The target was a protein from Chloroflexota containing a polymerase/histidinol phosphatase N-terminal domain. Its site lay mostly on loops, with a short stretch of strand and a few helical residues, and the design was a 71-residue minibinder. All structures and changes in binding described here were computed, not measured.

Target sequence: MAENIELVGNMHMHTPYSDGEKYHKEIANAAIEAGLDYLIVTDHNIWVDGLEGYYENENGRVLLLIGEEIHNVRRKPQASHFLAYGAERELASFAADPQKLIDEVKQAGGLGFLAHPFEKDVPIFDEPNLGWHDWDIEGFHGLEIWNYMSSFKNQLATAMENLPVNWKLLAYLGIIRVGLNQEKFITGPEPETLALWDKFLAEGKQIVGIGNSDAHGTPISLGFIHREIYPYDYLFRCVNTHILVPEPLSGDVEQDKQMIYNAIRHGHAWVGYDLPHPTKGFRFTGHGINKGIMGDKVQLDSGATLQAKVPTQANMRLIYQGKVVASVENKTNIAYIPVEEGAYRVECTIPFKGKERGWIYSNPIYLW

Starting binder: MTLFDKIQKEAEEKIEKYGLNKEEASKLIEETTKRHIEDKISNGELPKDVDEKEFYHHGKHLVKRLYLYIL

Folding the sequences together gives this model.
């Protein structure tokens, strides 16, 4: 029986088609440099057809796919961003009605995710809360549980929390401090997002978690210094979505695309912060009457064992209904014998630059 | 303001002023894109050997976006 193949990708970034700085070829080159197997470009309110395919250079290749980040441009703030994948057509015309948008993505055969649902405002800069605001909805496929640039914005919000509103110079120095030291401040997914995910899982909903960059390549000039916040290649080494697929990439765009979207659909995935240490090699499996991976259902009858392994020593926790039911410190493996039906997921943390950091957030295994 | 922000603003003003249909707007945006690319090459903001196809492909999608939201 063939072992699953691991692919790593990033599913949320922008181009000049909306508010990003680099076009698809340049982004694909950055993805190749970062070692990604796939990427999905998600410009605001435009589905850019005709650009999907393998992009190659002397250093490798990457599969580039097209999705969309949809929101209502007529609302204030322009909140409630919805990531649409695999819908294969423009759906931004439905943005004014979030429930209809969700339904239309599903009817198109696509996957819809709530983007950065707990992104904070930064009032001193008139930066609004661009999280999800429309909670009278159902039928979406999942959550973006970790968005690196949204986490950067949230850390900026925290740093500004106690500054007097008339001290904008100090606030700009705070931006520089956080921006130059982002690796010291980014600690993990927003707790509110993880809590929401666990709430849905406890309700018996099969909600898939993904993690992404939200890369824009935004330039900053400060005197003679010209930098991007942040380069695409840097961000593609940070928060990524790893998936398990049954076969190696074939080189056929449509076949490989469907295999990738199938893995995402079924939650054969984990969110990895690859910068402190590569998350490649993480596995989370269930063993009972049947054997399953992340996203699968495993029968609890006659007993089952949940096992996870990581590529380097880490703190590992098994989460059930938002609570830690098993943990190990500074180990490479965890095992647990569950007694209750429901969703179980793994969180791992790792020391990095003087602090314990969120590292791996698995999609659940469902015991039934 | 990015290149296509300027093109979009220019196009929106002329579409509204002259009541352009989608075909007329497409031609306008193609011509406007060409002019902006030539200006940026002459100013050194783009290399002379830039792949212009990407910009024209973008312009086609700008038309789609404008008529999606106008409707």
């Amino acid at each position: 029986m063939a072992e699953n193949i691991e692919l790593v990708g990033n599913m949320h970034m922008h181009t000049p088609y909306s508010d990003g700085e680099k076009y698809h070829k340049e982004i694909a080159n950055a993805a190749i440099e970062a070692g990604l197997d796939y990427l999905i470009v998600t410009d605001h309110n435009i589905w850019v057809d005709g650009l999907e395919g393998y992009y190659e250079n002397e250093n490798g290749r990457v599969l580039l796919l097209i999705g969309e980040e949809i929101h209502n441009v007529r609302r204030k703030p322009q909140a409630s961003h919805f990531l649409a994948y695999g819908a294969e057509r423009e759906l931004a015309s439905f943005a004014a009605d979030p429930q209809k948008l969700i339904d239309e993505v599903k009817q198109a055969g696509g996957l819809g995710f709530l983007a950065h649902p707990f992104e904070k405002d930064v009032p001193i800069f008139d930066e609004p809360n661009l999280g999800w605001h429309d909670w009278d909805i159902e039928g979406f496929h999942g959550l973006e549980i970790w968005n690196y640039m949204s986490s950067f914005k949230n850390q900026l919000a925290t740093a500004m929390e106690n500054l007097p509103v008339n001290w904008k110079l100090l606030a700009y120095l705070g931006i520089i401090r956080v921006g130059l030291n982002q690796e010291k401040f980014i600690t993990g997914p927003e707790p509110e997002t993880l809590a929401l995910w666990d709430k849905f899982l406890a309700e018996g909903k099969q909600i898939v978690g993904i993690g992404n960059s939200d890369a824009h390549g935004t330039p900053i000039s400060l005197g003679f210094i010209h930098r991007e916040i942040y380069p695409y290649d840097y961000l593609f080494r940070c928060v990524n979505t790893h998936i398990l697929v049954p076969e190696p990439l074939s080189g056929d765009v449509e076949q490989d695309k469907q295999m990738i979207y199938n893995a995402i659909r079924h939650g054969h995935a984990w969110v990895g912060y690859d910068l402190p240490h590569p998350t490649k090699g993480f596995r989370f499996t269930g063993h009972g009457i049947n054997k399953g991976i992340m996203g699968d259902k495993v029968q609890l009858d006659s007993g089952a064992t949940l096992q996870a392994k990581v590529p380097t020593q880490a703190n590992m926790r098994l989460i059930y209904q938002g609570k830690v039911v098993a943990s190990v410190e500074n180990k490479t493996n965890i095992a647990y014998i569950p007694v209750e039906e429901g969703a179980y997921r793994v969180e791992c943390t790792i020391p990095f630059k003087g602090k314990e950091r969120g590292w791996i957030y698995s999609n659940p295994i469902y015991l039934w | 303001m990015t290149l296509f922000d300027k093109i979009q603003k220019e196009a929106e003003e002329k579409i509204e002023k002259y009541g352009l249909n989608k075909e007329e707007a497409s031609k306008l945006i193609e011509e406007t894109t060409k002019r902006h690319i030539e200006d940026k090459i002459s100013n050194g903001e783009l290399p002379k050997d830039v792949d212009e196809k990407e910009f024209y492909h973008h312009g086609k999608h700008l038309v789609k976006r404008l008529y999606l939201y106008i409707l």

The binder met the target through its third helix. Binder E54, H57, H58 and H61 lay along a surface formed by target P16, Y17, Y23, I46, V48, D49 and L51. Farther along, binder K64 and R65 hydrogen-bonded to the target backbone, while L68 and Y69 reached the region around target N45, V73 and E90. Each step mutated the parent, meaning the best design so far.

Step 1 made F4Y, E54D, K64R and L68Q, and predicted affinity declined from the parent's. Binder F4 had grazed target Y23, E54 had rested against it, K64 had bonded to the backbone of target W47, and L68 had lain against target E90 and S93. Shortening position 54 and making 68 polar may have cost packing, but the variant had no reliable pose to check.

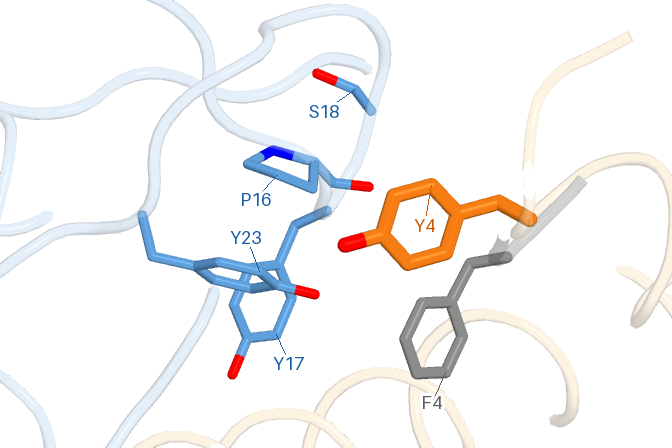
F4Y overlaid on the parent's pose near target P16, Y17 and Y23, with the old side chain gray, the new one orange and target residues blue. These views use one predicted model apiece and draw its polar contacts as dashes; the discussion ignores those that don't recur across predictions.

For step 2, with F4P, F55Y, L62R and R65K, we would expect weaker binding than the parent's. Binder F4 and F55 had only brushed target Y23, and L62 had no stable contact. R65 had hydrogen-bonded to the backbone of target Y17, which a shorter lysine might not reach. Proline could also have disturbed the first helix, and no dependable placement emerged to separate these possibilities.

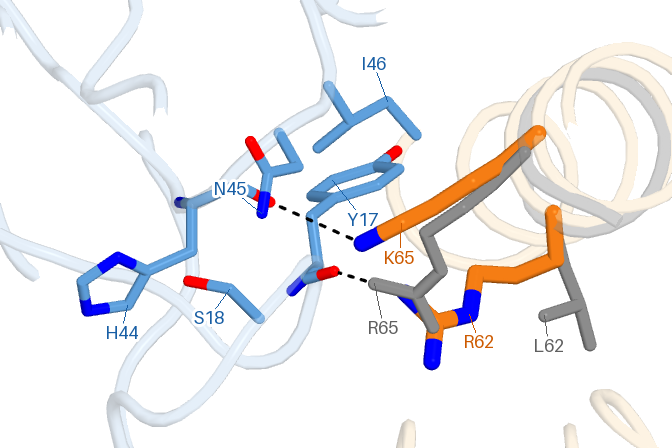
R65K and L62R beside target Y17, S18, H44, N45 and I46.

Step 3 combined E54D, H58Y and R65Q, and the computed outcome was negative for binding. Binder H58 had nestled against target P16, Y17 and Y23, with hydrogen bonds to the P16 backbone and to Y23. Tyrosine is aromatic too, but it is longer and lacks the ring nitrogens of histidine. The binder's contacts at 54 and 65 were also at stake, and the complex could not be modelled with confidence.

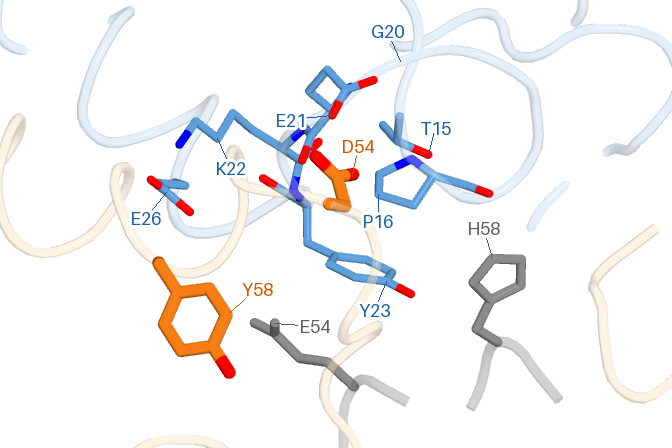
H58Y and E54D overlaid on the parent's pose near target P16, E21 and Y23.

Step 4 brought E54G, H58Y and R65V, a variant one would expect to bind more weakly than the parent. Glycine left no side chain to meet target Y23, and valine had no side-chain donor for the target Y17 backbone. Both also suit helices poorly, which may have compounded the change at binder 58. The pose was again uncertain.

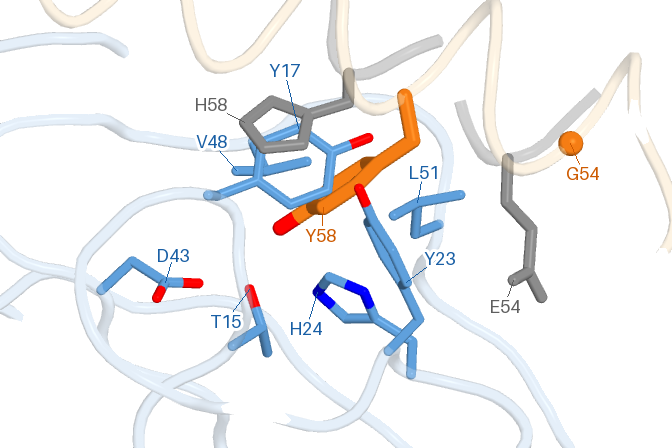
H58Y and E54G overlaid on the parent's pose near target Y17, Y23 and L51.

With H58K, K64M, L68F and Y69F in step 5, predicted binding got worse. The binder gave up the ring that had lain among target P16, Y17 and Y23, along with the amine facing the target W47 backbone. Phenylalanine at 69 could in principle have kept the tyrosine's packing on target N45, V73 and A92, but without a trustworthy pose neither new ring could be judged.

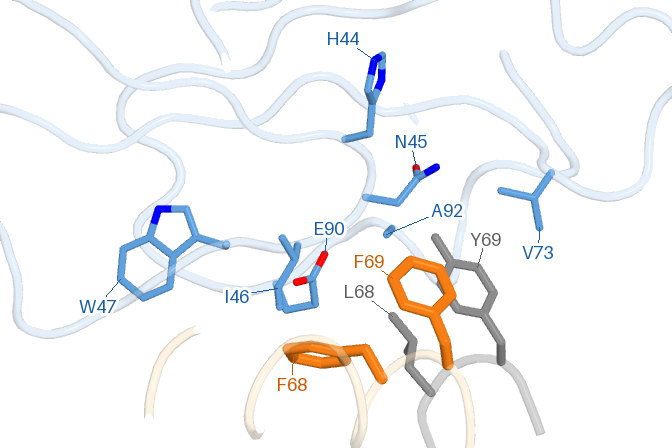
Y69F and L68F overlaid on the parent's pose near target N45, V73, E90 and A92.

Step 6 introduced E54H, H61N and Y69L, and modelled affinity fell below the parent's. Binder H61 had packed against target Y17, I46 and V48 and hydrogen-bonded to both the backbone and side chain of target D49. Asparagine can form hydrogen bonds but offers less surface to such nonpolar neighbors. That loss, or the changes facing target Y23 and V73, might explain why no clear binding mode appeared.

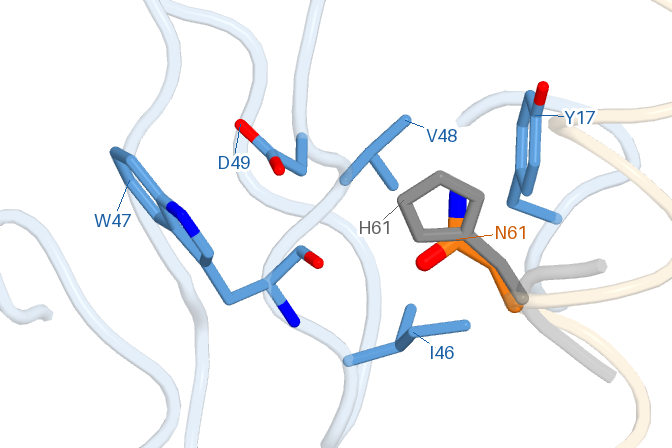
H61N beside target Y17, I46, V48 and D49.

For H57W, K64I and L68M in step 7, we would expect binding to be weaker than the parent's. Binder H57 had sat against target Y17 and L51 while bonding to the target D49 backbone, a space that tryptophan may have overfilled. Isoleucine could not reproduce the lysine's bond to target W47, whereas methionine was a mild change near target E90. The variant found no convincing placement.

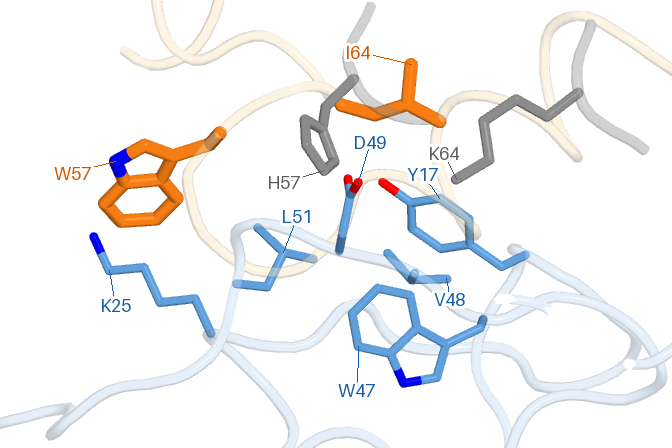
H57W and K64I overlaid on the parent's pose near target Y17, W47, D49 and L51.

Step 8 made F4Y, H58K, R65M and L68H, with a negative computed outcome for binding. Binder H58 and R65, which had both engaged target Y17, became flexible chains without the original ring or guanidinium group. This seemed a likelier cause than the hydroxyl added at peripheral position 4, although the pose was unresolved and the histidine facing target E90 could have contributed.

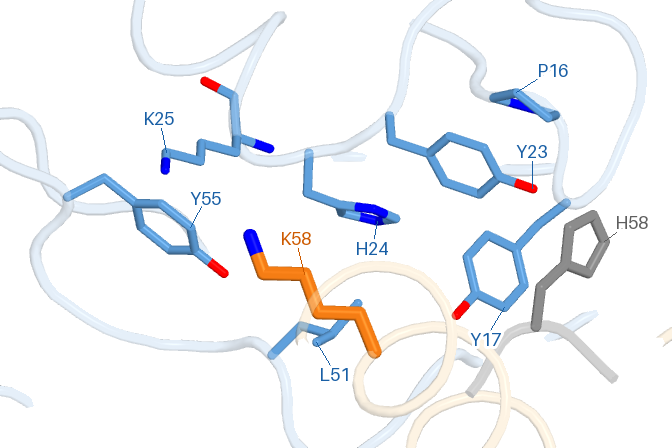
H58K overlaid on the parent's pose near target P16, Y17 and Y23.

Step 9 combined E13A, E54L and K60E, and one would expect this variant to bind more tightly than the parent. Binder positions 13 and 60 had no lasting target contact before or after. L54 packed against target Y23 as the glutamate had, and a nonpolar side chain plausibly suited that aromatic ring better. Binder H57 gained a hydrogen bond to target Y17, while H58 lost its backbone bond to that residue and Y69 stopped packing against target N45. No mutation was isolated, and all three passed into the new parent.

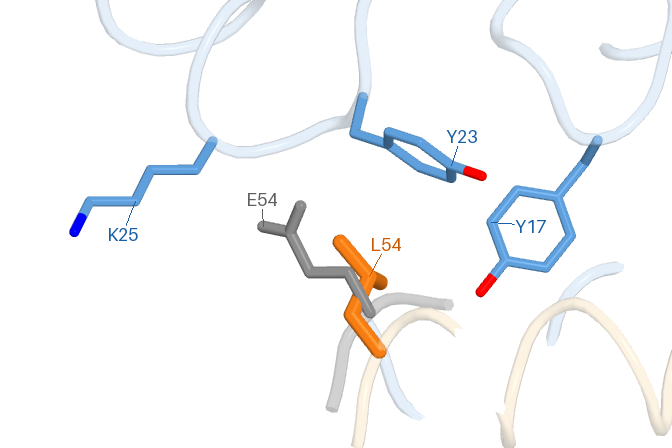
E54L beside target Y17, Y23 and K25.

When it came to T2I, R65N, L68F and Y69L in step 10, predicted binding got much worse. Binder T2 had only skimmed target E21, so the third helix was the likelier source. There, R65 had reached target Y17 and I46, L68 had touched target E90, A92 and S93, and Y69 had lain against target V73. Shortening 65 while swapping aromatic and aliphatic shapes at 68 and 69 may have spoiled that fit, and no credible pose remained.

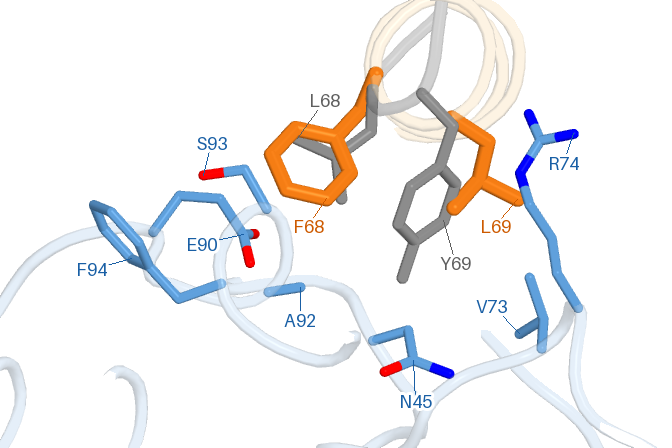
Y69L and L68F overlaid on the parent's pose near target V73, R74, E90 and A92.

Step 11 made F4H, H58Q and K64I, and predicted affinity dropped far below the parent's. In this parent, binder F4 made only a glancing contact with target Y23, as did K64 with target I46 and D49. Suspicion therefore fell on position 58, where glutamine kept hydrogen-bonding groups but lost the ring against target P16, Y17 and Y23. With the placement uncertain, this remained an inference.

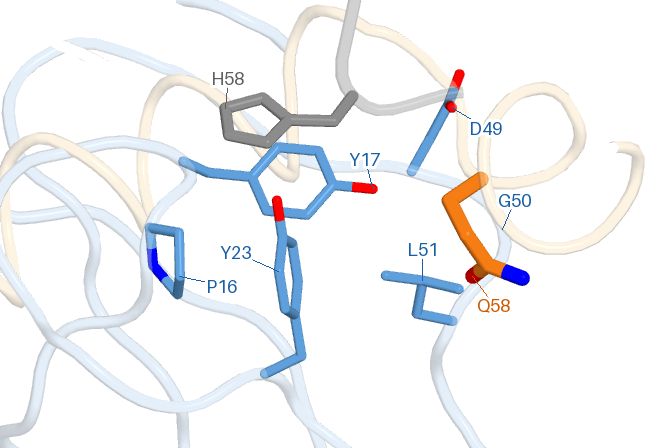
H58Q overlaid on the parent's pose near target P16, Y17 and Y23.

For step 12, with F4D, H58Y, H61Y and R65S, we would expect far weaker binding than the parent's. Two binder histidines flanking target Y17 became larger tyrosines, perhaps crowding the site. Serine was probably too short to replace the arginine's contacts with target Y17 and I46, and aspartate put a charge where the first helix had been hydrophobic. The variant could not be placed reliably.

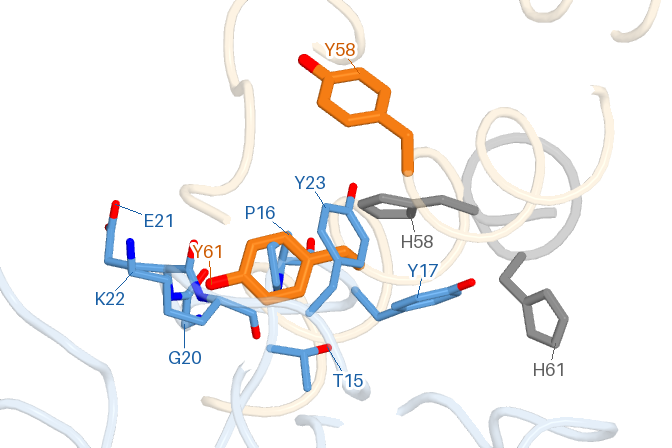
H61Y and H58Y overlaid on the parent's pose near target P16, Y17 and Y23.

Step 13 combined L54F, F55M, H58Q and R65Y, and the computed outcome was strongly negative for binding. Binder L54, F55 and H58 had all leaned on target Y23, so the packing around that ring was reshaped at once. Tyrosine also replaced the flexible arginine that had reached the target Y17 backbone. No well-defined complex showed which change mattered most.

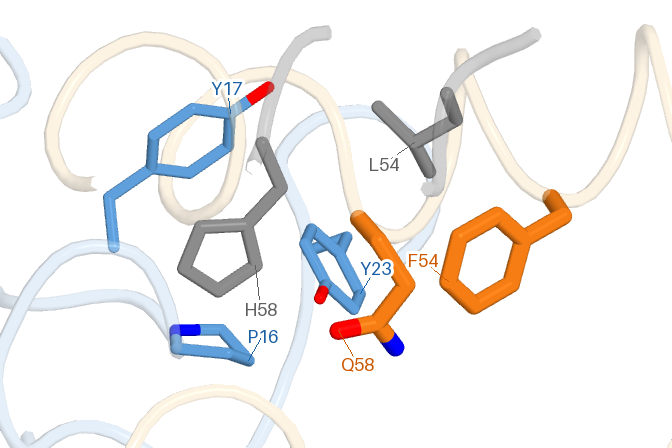
H58Q and L54F overlaid on the parent's pose near target P16, Y17 and Y23.

Step 14 brought T2V, L54M, F55Y and H57E, a variant one would expect to bind more weakly than the parent. Binder M54 and Y55 still packed against target Y23, and V2 lost a marginal contact with target E21. E57 merely grazed target Y17, giving up the histidine's packing on target Y17 and L51 and its bonds to Y17 and the target D49 backbone. A carboxylate cannot donate hydrogen bonds and may have been repelled by that aspartate.

The binder also shifted. Its R65 traded the backbone of target Y17 for that of target N45, H58 lost its bond to target P16, and Y69 left target V73. H57E was the likeliest cause, though it was not tested alone.

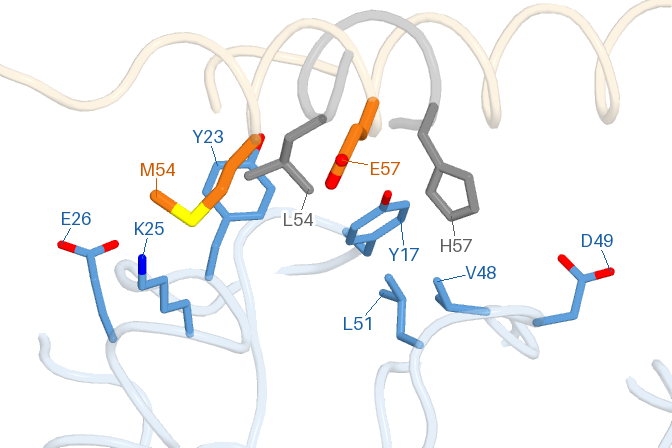
H57E and L54M beside target Y17, Y23, D49 and L51.

With F55Y, H58K and L68F in step 15, predicted binding got much worse, and the pose was indeterminate. Tyrosine at binder 55 had kept its contact with target Y23 in the previous step, which pointed toward the other mutations. Lysine removed the ring beside target P16 and Y17, and phenylalanine brought a bulky nonpolar group up to the charged target E90.

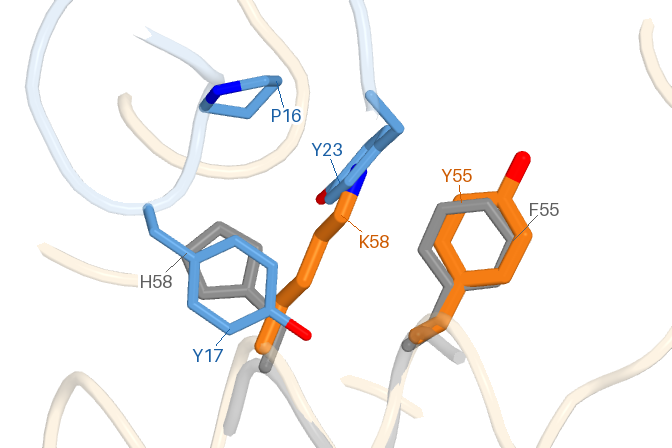
H58K and F55Y overlaid on the parent's pose near target P16, Y17 and Y23.

Step 16 made T2F, F55M, R65E and Y69M, and modelled affinity declined sharply from the parent's. The binder lost the aromatic rings that had met target Y23 and V73 and gained one at its barely engaged N-terminus. R65E reversed a charge and removed the donor to the target Y17 backbone, probably a poor trade on a site bearing several acidic residues. No secure pose was available to confirm this.

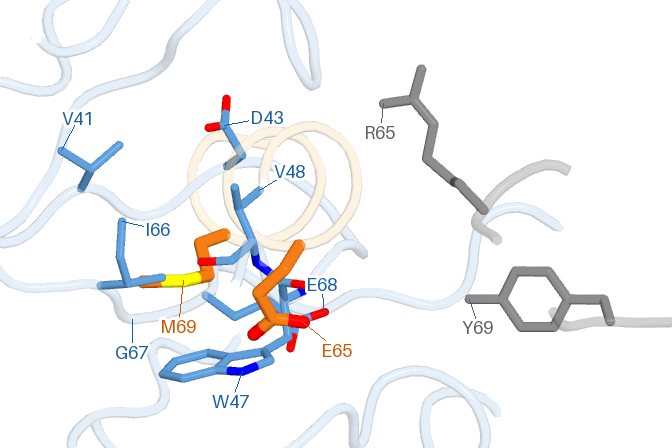
Y69M and R65E overlaid on the parent's pose near target D43, W47 and V48.

For M1N, D49G, F55Y and L68K in step 17, we would expect far stronger binding than the parent's. Binder L68 had simply packed against target E90, A92 and S93. K68 stayed against E90 and A92, formed a salt bridge with E90 and hydrogen-bonded to the target N45 backbone, while its own backbone bonded to target R74. Lysine plausibly suited this spot because its hydrocarbon stem could pack while its amine met the acid.

Binder N1 stayed out of contact, Y55 kept the packing on target Y23, and G49 lightly touched target K25, which the binder's aspartate had not. Glycine may have let that binder loop settle, since its P47 and V50 now reached target Y23. Binder L54 moved from target Y23 to L51, and R65 lost its bond to the target Y17 backbone. The credit could not be divided, and all four mutations were kept.

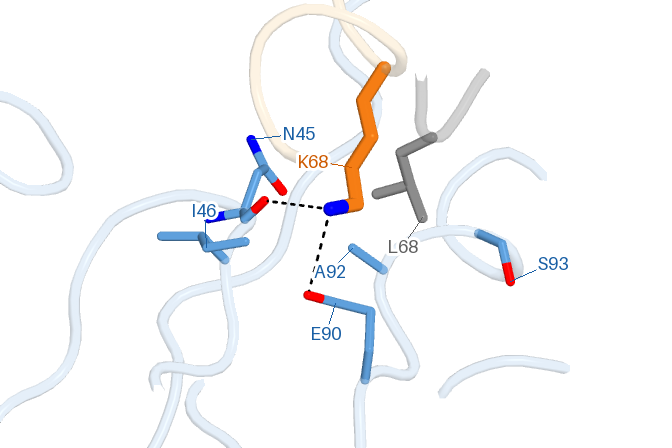
L68K beside target N45, I46, E90, A92 and S93.

This variant was the best design overall, carrying M1N, E13A, D49G, E54L, F55Y, K60E and L68K. Its interface was modelled with confidence, and its predicted binding was far better than the starting binder's.

Final binder: NTLFDKIQKEAEAKIEKYGLNKEEASKLIEETTKRHIEDKISNGELPKGVDEKLYYHHGEHLVKRLYKYIL

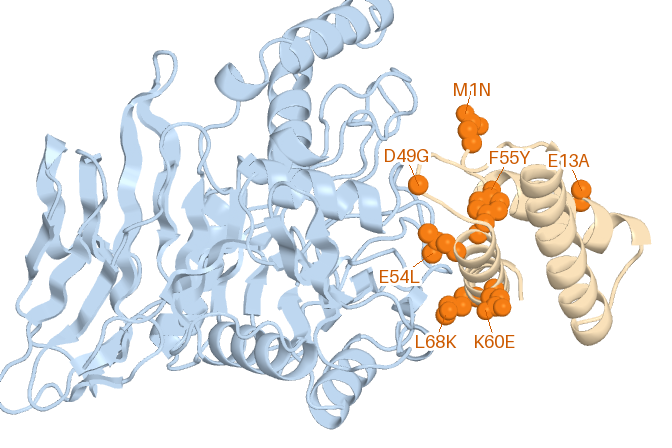
The final complex, with the target pale blue, the binder pale orange and the side chains that differ from the start as orange spheres.

The predictions favored a helix presenting histidines at binder 57, 58 and 61 around target Y17. These compact rings combined packing with hydrogen bonds, H58 to target P16 and Y23, and H57 and H61 to the target D49 backbone. Beside them, the favored arrangement placed leucine at 54 against target L51, and an aromatic at 55, with P47 and V50, against target Y23.

At the other end, the predictions favored arginine at binder 65, which finally lay against target S18, H44 and I46 and bonded to the H44 backbone. They also favored lysine at 68, paired with target E90, and tyrosine at 69, which packed on target V73 and bonded to target N45 and R74. Every variant that replaced one of the three histidines, R65 or Y69 was predicted to bind worse, as was every one with phenylalanine at 68. Those substitutions are the ones to avoid first, bearing in mind that each was seen only alongside other mutations.